The target is the DSBA-like thioredoxin domain protein of Mycobacteroides abscessus.

Target sequence: MGGAGDVAAGITVFLDFQCPFCQRFEAQYGEDITTYVTEGRLQVTYRPVSFLDRISASGDYSSRAAAALFLIDKAGATDAVILGFIGEMFRRQPVEGVGNLTNLQISEIAAGAGVTGDVLREISSLQVNEVDRQRTAGNEQQLTDHGLGGVPGVIDNSGEMIDPSDSGWLSRLVGAR

Starting minibinder sequence: QELRKRYEKYFRYNANNVMEMLEERKEEGYSDEELDRLLERLLEVAMIQYEKKVPEDILEEMREEFRERYRKLLQ

Predicted starting complex, target first:
């Protein structure tokens, strides 16, 4: 039983990179999530969805942002780089009524988070493909299967919904002192 | 599981966020016109998630609940 007291708490977060409610979720909890992950007290899985594609001018911003994360993950980026990318994507989410980030801007965010190599070029010229669409569709299905109504959606490792409006949920989950 | 009960929790979370954002912008000095535009944008974002999951009559009830809360904020 040597690892029982050392097992990290875990959550899965469903989000849409175009969603202002997800931006507020990241603003409220993102720093603490990063701290707990870095300290080894929390494991987090992000599952981007693309519900809001149709409200972007190109018709695909949520999908493009998700696909960039998929490329970063495929390239073997560390947890710290991935968390930094997600946080900065939401910090740079356009103000209400302003357009979406371009692929070049997304690639700049990735570079600033620590992404290197050919994947930066892939992001800057990204076109959403069928595999990307299947991944976000699968994430949307998981969200629905867990009984979540939409994004931001949070579940614990047992698949139970977490209410992010209860501001103390994260510290209670990890037992922070 | 009843459809309304399933989505009521997340409807409340999104509604609280809409109201917080509007209150923050009002404190920052946004005009009523700017707040109206923000409200409609945020309602659009919130409702897209429910369109395929919730019957239209229930969705309209949800929209009107948001607008009623907004009218109270402006009073």
């Amino acid at each position: 039983m040597g690892g029982a007291g050392d097992v990290a708490a875990g959550i899965t977060v469903f989000l849409d990179f175009q969603c202002p409610f997800c931006q507020r979720f990241e603003a409220q909890y993102g720093e603490d999530i990063t701290t707990y992950v870095t300290e080894g007290r929390l494991q987090v899985t992000y599952r981007p969805v693309s519900f809001l594609d149709r409200i972007s001018a190109s018709g695909d911003y949520s999908s493009r942002a998700a696909a960039a994360l998929f490329l970063i993950d495929k390239a073997g980026a560390t947890d710290a780089v991935i968390l930094g990318f997600i946080g900065e994507m939401f910090r740079r989410q356009p103000v209400e009524g302003v357009g979406n980030l371009t692929n070049l801007q997304i690639s700049e965010i990735a570079a600033g988070a620590g992404v290197t190599g050919d994947v930066l070029r892939e992001i800057s010229s990204l076109q959403v493909n069928e595999v990307d669409r299947q991944r976000t569709a699968g994430n949307e299905q998981q969200l629905t299967d867990h009984g979540l109504g939409g994004v931001p959606g949070v579940i614990d490792n047992s698949g139970e919904m977490i209410d992010p409006s209860d501001s103390g949920w994260l510290s209670r989950l990890v037992g922070a002192r | 599981q009843e459809l309304r009960k399933r989505y009521e929790k997340y409807f409340r979370y999104n509604a609280n966020n809409v109201m917080e954002m509007l209150e923050e912008r009002k404190e920052e000095g946004y005009s009523d016109e700017e707040l109206d535009r923000l409200l409609e944008r945020l309602l659009e974002v919130a409702m897209i998630q429910y369109e395929k999951k919730v019957p239209e009559d229930i969705l309209e009830e949800m929209r009107e609940e948001f607008r009623e809360r907004y009218r109270k904020l402006l009073q």

All structures and effects on binding described here are computed predictions, not laboratory measurements.

What does p.Asn17Gln, in the binder's first helix, do to the starting template? It is predicted to be tolerated, and the template stays. Like asparagine, the longer glutamine touches target Phe21 and hydrogen-bonds to target Arg24, so either amide seems to serve.

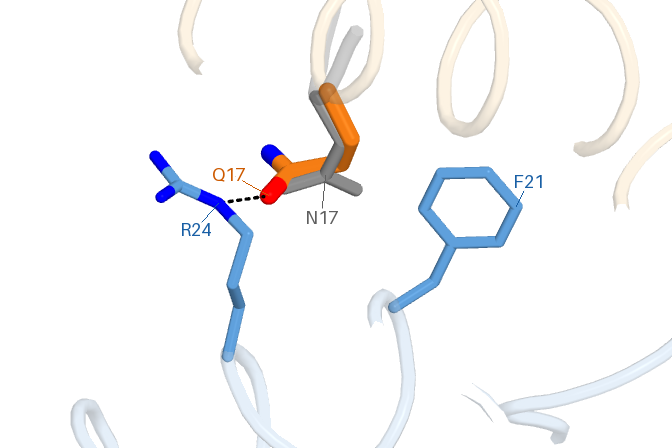
Binder p.Asn17Gln beside target Phe21 and Arg24, with the old side chain gray, the new one orange and target residues blue. Here and below, any dashes link polar atoms that lie close in one sampled model; the description keeps to bonds found in a majority of the models.

How does p.Tyr13Leu, a turn earlier, fare? The calculation sees little difference, so the template is unchanged. Tyrosine lies against target Pro152, Pro164 and Ser165, whereas leucine only grazes Asp163 and Ser165. The ring appears dispensable, though new contacts elsewhere may compensate.

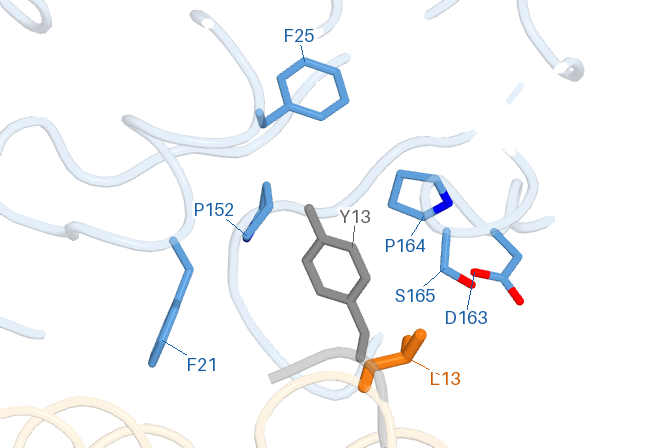
Binder p.Tyr13Leu near target Pro152, Asp163, Pro164 and Ser165.

What follows from p.Met21Ala in the first helix? This mutation is predicted to be damaging and is dropped. Methionine rests against target Arg24, which alanine hardly reaches, suggesting that a long side chain fills useful space.

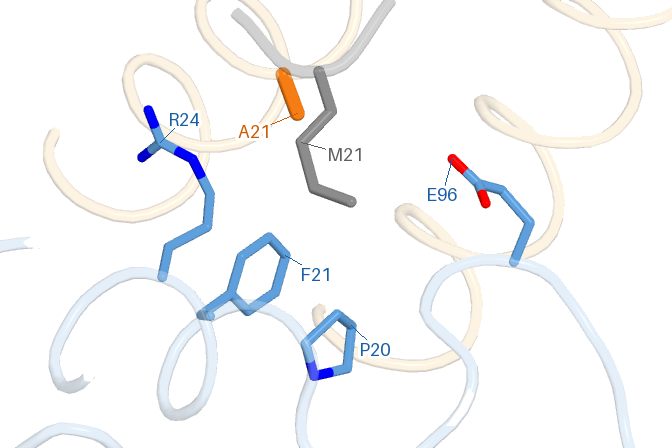
Binder p.Met21Ala with target Pro20, Phe21 and Arg24.

How does the first helix respond to p.Lys9Met? The mutation is predicted to be tolerated, without replacing the template. Methionine keeps lysine's contact with target Asp163 and adds Met161, so a positive charge seems optional here.

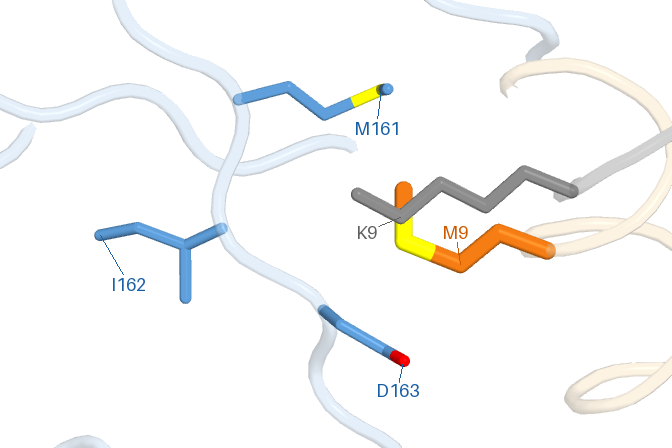
Binder p.Lys9Met beside target Met161 and Asp163.

What happens when p.Tyr10Lys, p.Asn17Glu and p.Met21Ala are combined in the first helix? The calculation disfavors the variant, and it is set aside. Lys10 trades tyrosine's contacts with target Leu148, Gly149 and Met161 for Gly150 and a hydrogen bond to the Pro152 backbone. Binder Glu17 forms a salt bridge with target Arg24, while Ala21 again falls short of it. Since p.Met21Ala is disfavored alone, the other mutations need not be at fault.

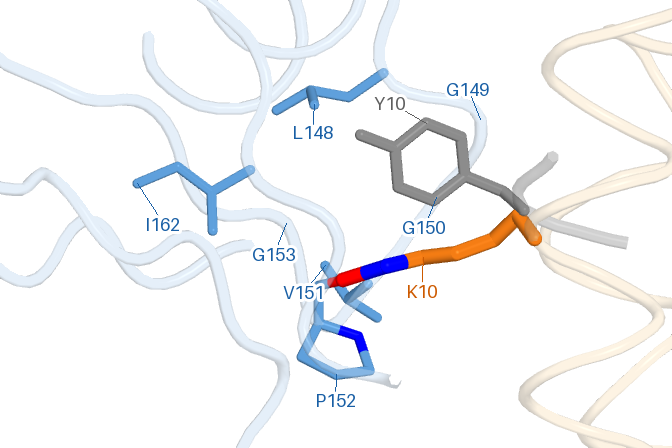
Binder p.Tyr10Lys along target Leu148 to Gly153.

What about p.Arg6Asn and p.Arg25Lys in the first helix, with p.Leu42Lys in the second? Together they are predicted to be damaging, and none is kept. At binder position 6, the hydrogen bond moves from the backbone of target Thr144 to that of Gly147. Lys25 loses arginine's salt bridge with target Glu96, and Lys42 only brushes target Pro20, where leucine sits snugly. Either loss could matter, but neither is isolated.

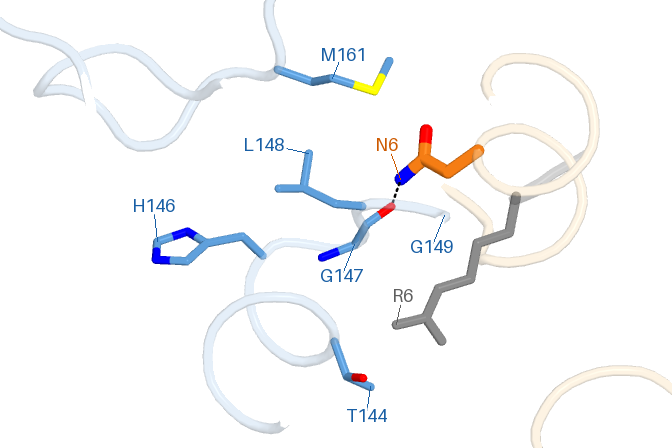
Binder p.Arg6Asn near target Thr144, His146 and Gly147.

Where does p.Glu51Asp, in the second helix, leave the design? Its predicted effect is neutral, and the template stands. Both acids form a salt bridge with target Arg54, so the shorter side chain apparently reaches far enough.

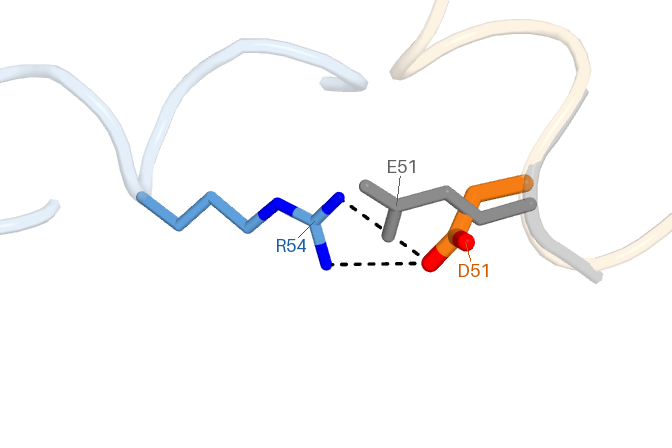
Binder p.Glu51Asp facing target Arg54.

What is the effect of p.Tyr7Asp, early in the first helix? It is predicted to be tolerated but is not adopted. Tyrosine leans on target Gly149, while aspartate makes only glancing contact with Leu148 and Gly149. This ring probably contributes little.

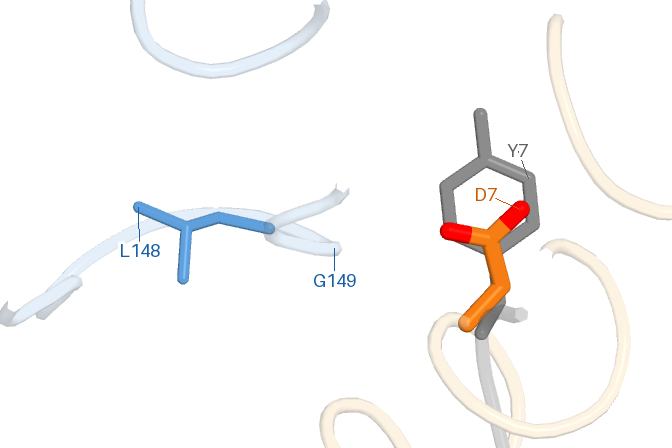
Binder p.Tyr7Asp beside target Leu148 and Gly149.

How do p.Tyr13Phe and p.Arg25Leu in the first helix fare alongside p.Gln49Asp in the second? The variant is strongly disfavored and discarded. The model cannot place it reliably, so its contacts are unknown. In the template, Arg25 pairs with target Glu96, and Gln49 touches target Phe51, Gly150 and Val151, hydrogen-bonding to the Val151 backbone. Because position 13 accepts leucine, the other mutations are likelier causes, though this remains an inference.

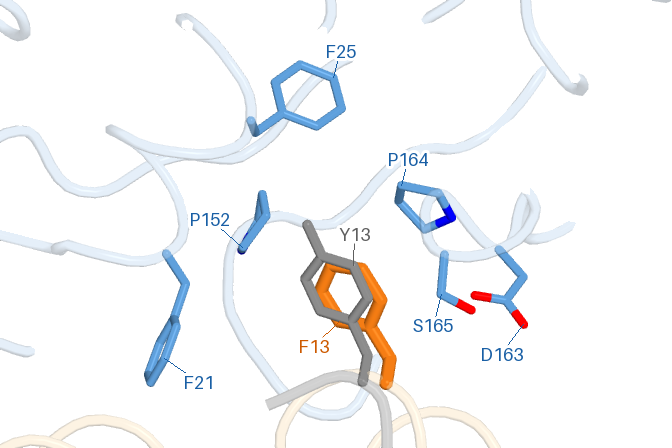
Binder p.Tyr13Phe near target Pro152, Pro164 and Ser165.

What comes of p.Leu22Ile in the first helix? It is predicted to be advantageous, and this variant becomes the template. Neither side chain has a lasting contact with the target. Elsewhere, binder Tyr10 gains contact with target Gly150, while Lys9 loosens from target Asp163 and Arg6 loses its bond to target Thr144. A subtle shift of the helices is possible, but the contacts do not explain the gain.

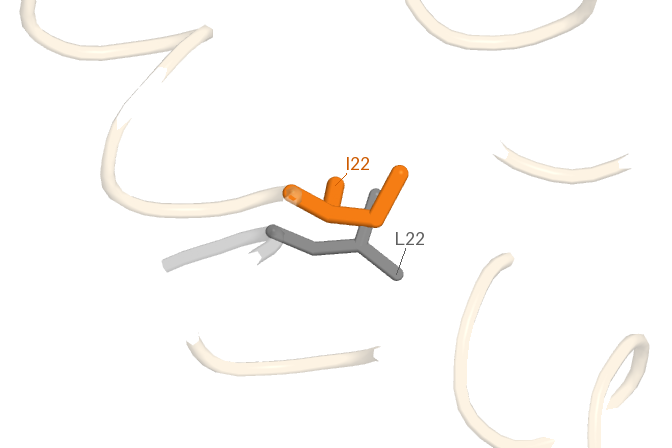
Binder p.Leu22Ile, with no target residue close enough to draw.

How does this template take p.Glu20Lys in the first helix, plus p.Leu38Gln and p.Lys53Ala in the second? The calculation disfavors the combination, so it is not retained. Lys20 replaces a salt bridge to target Arg24 with a like charge. Gln38 loses leucine's faint contact with target Glu96, and Ala53 cannot make lysine's hydrogen bond to the target Gly149 backbone. The charge reversal is a plausible cause, but it is not tested alone.

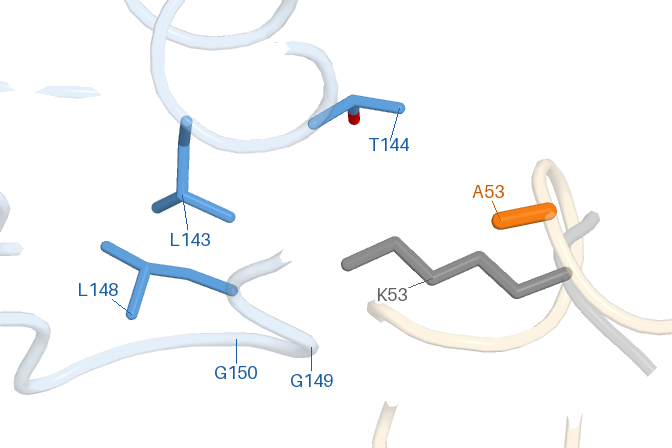
Binder p.Lys53Ala near target Leu148, Gly149 and Gly150.

What does p.Lys9Glu do in the first helix? The mutation is predicted to be damaging, and the template stays. Lysine lightly touches target Asp163, whereas glutamate has no persistent target contact. As neutral methionine is tolerated in the starting design, repulsion between acids is a likelier reason than the missing positive charge.

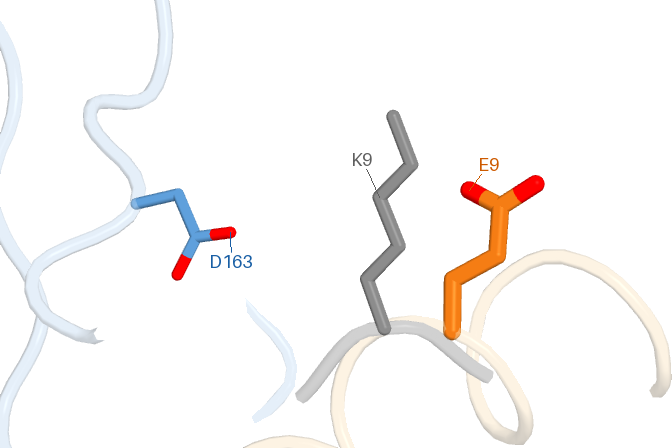
Binder p.Lys9Glu near target Asp163.

How does p.Met21Ala fare in the template carrying Ile22? Here it is predicted to be severely damaging and is dropped. Methionine now spans target Pro20, Phe21 and Arg24, while alanine only skims Arg24. Having more contact to lose may explain the larger penalty.

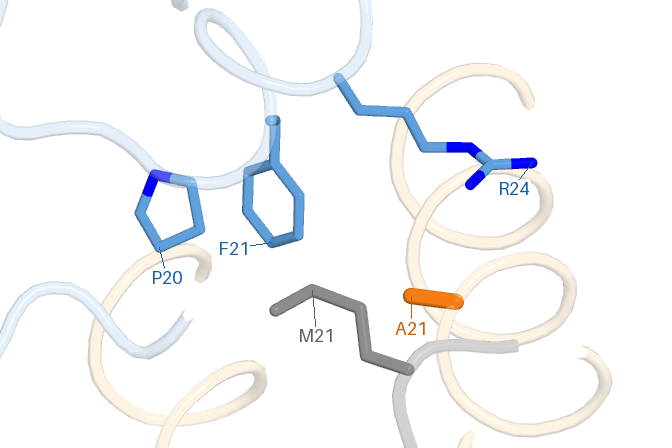
Binder p.Met21Ala against target Pro20, Phe21 and Arg24.

What results from p.Ile48Asp in the second helix? The calculation strongly disfavors it, leaving the template in place. Isoleucine nestles against target Phe51, Leu52 and Arg54. Aspartate keeps the latter two and gains a salt bridge with Arg54, but loses Phe51. The ion pair probably cannot repay the cost of placing a charge in a hydrophobic patch.

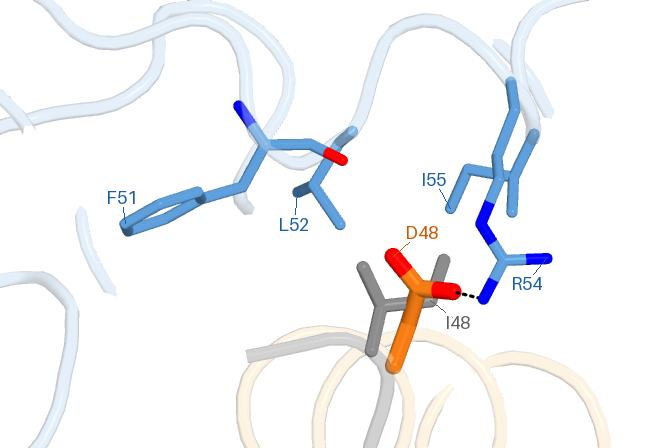
Binder p.Ile48Asp among target Phe51, Leu52, Arg54 and Ile55.

What happens with p.Asn14Tyr and p.Val18Ala in the first helix and p.Arg41Tyr in the second? The calculation favors this variant, and all three mutations enter the template. Tyr14 keeps asparagine's contact with target Phe21 and also reaches Val151, hydrogen-bonding to its backbone. Ala18, like valine, touches target Phe21. Where Arg41 only grazes target Glu96 and Val98, Tyr41 lies across Pro20, Ile55, Glu96 and Gly97. The rings plausibly fill open space, perhaps with the smaller alanine making room, but credit belongs to the set.

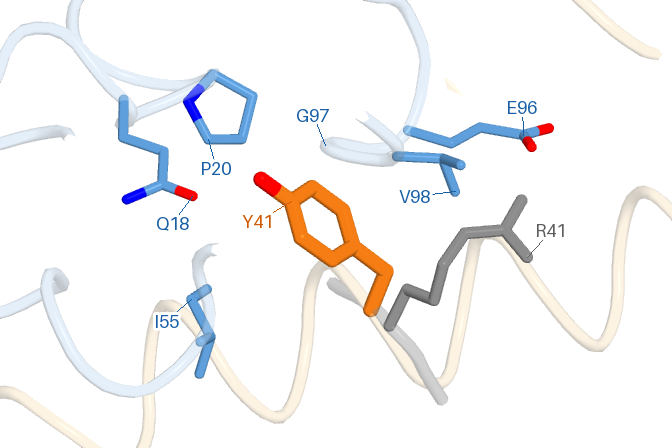
Binder p.Arg41Tyr with target Pro20, Ile55, Glu96 and Gly97.

How does p.Tyr50Leu, in the second helix, compare? It is predicted to be advantageous and is carried forward. Tyrosine makes no stable target contact in this template, whereas leucine settles against target Gly149. Binder Tyr7, Tyr10 and Gln49 also regain contacts with target Gly149, Gly150 and Phe51, respectively, although Asn17 loses its packing against target Arg24. The smaller side chain may let the helices sit closer to the glycine-rich loop.

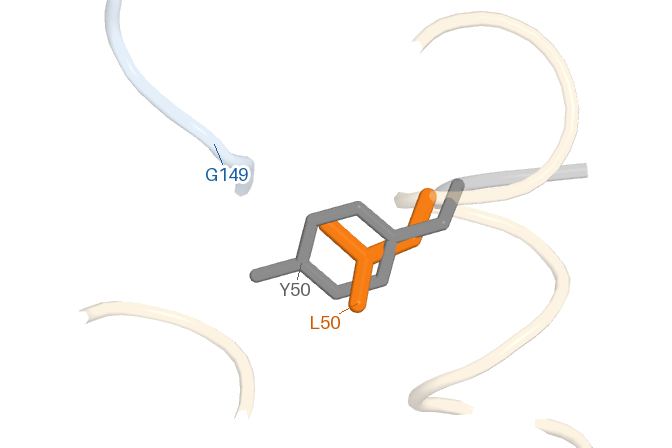
Binder p.Tyr50Leu beside target Gly149.

That variant is the best overall, carrying p.Asn14Tyr, p.Val18Ala, p.Leu22Ile, p.Arg41Tyr and p.Tyr50Leu. It is predicted to be far better than the start, with a confidently modelled interface.

Final minibinder sequence: QELRKRYEKYFRYYANNAMEMIEERKEEGYSDEELDRLLEYLLEVAMIQLEKKVPEDILEEMREEFRERYRKLLQ

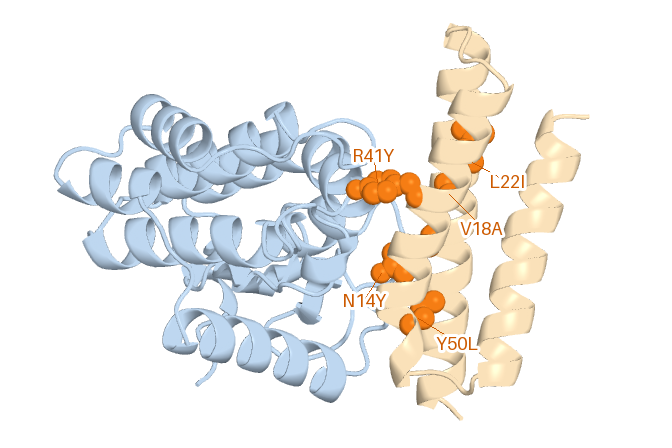
The final complex, with the target pale blue, the binder pale orange and side chains that differ from the start as orange spheres.

The predictions favor a binder that covers the target's nonpolar surface with well-fitted side chains. The clearest needs are a long side chain such as Met21 over target Pro20, Phe21 and Arg24, and a hydrophobic one such as Ile48 against target Phe51 and Leu52. Tyr14, Ala18 and Tyr41 are favored as a group, Leu50 suits target Gly149, and Ile22 helps without a steady target contact.

The modelled interface also uses binder Tyr10 and Gln49 along the target's glycine-rich loop, and Leu42 and Val45 against target Pro20 and Phe21. Around these, binder Glu20 and Glu24 pair with target Arg24, Arg25 with target Glu96, and Glu51 with target Arg54, though none of these bridges is removed in isolation. Binder positions 7, 13, 17 and 51 accept the single substitutions tried. The calculations argue against shortening Met21 to alanine, putting an acid at position 9 near target Asp163, or trading the hydrophobic contact at position 48 for a salt bridge.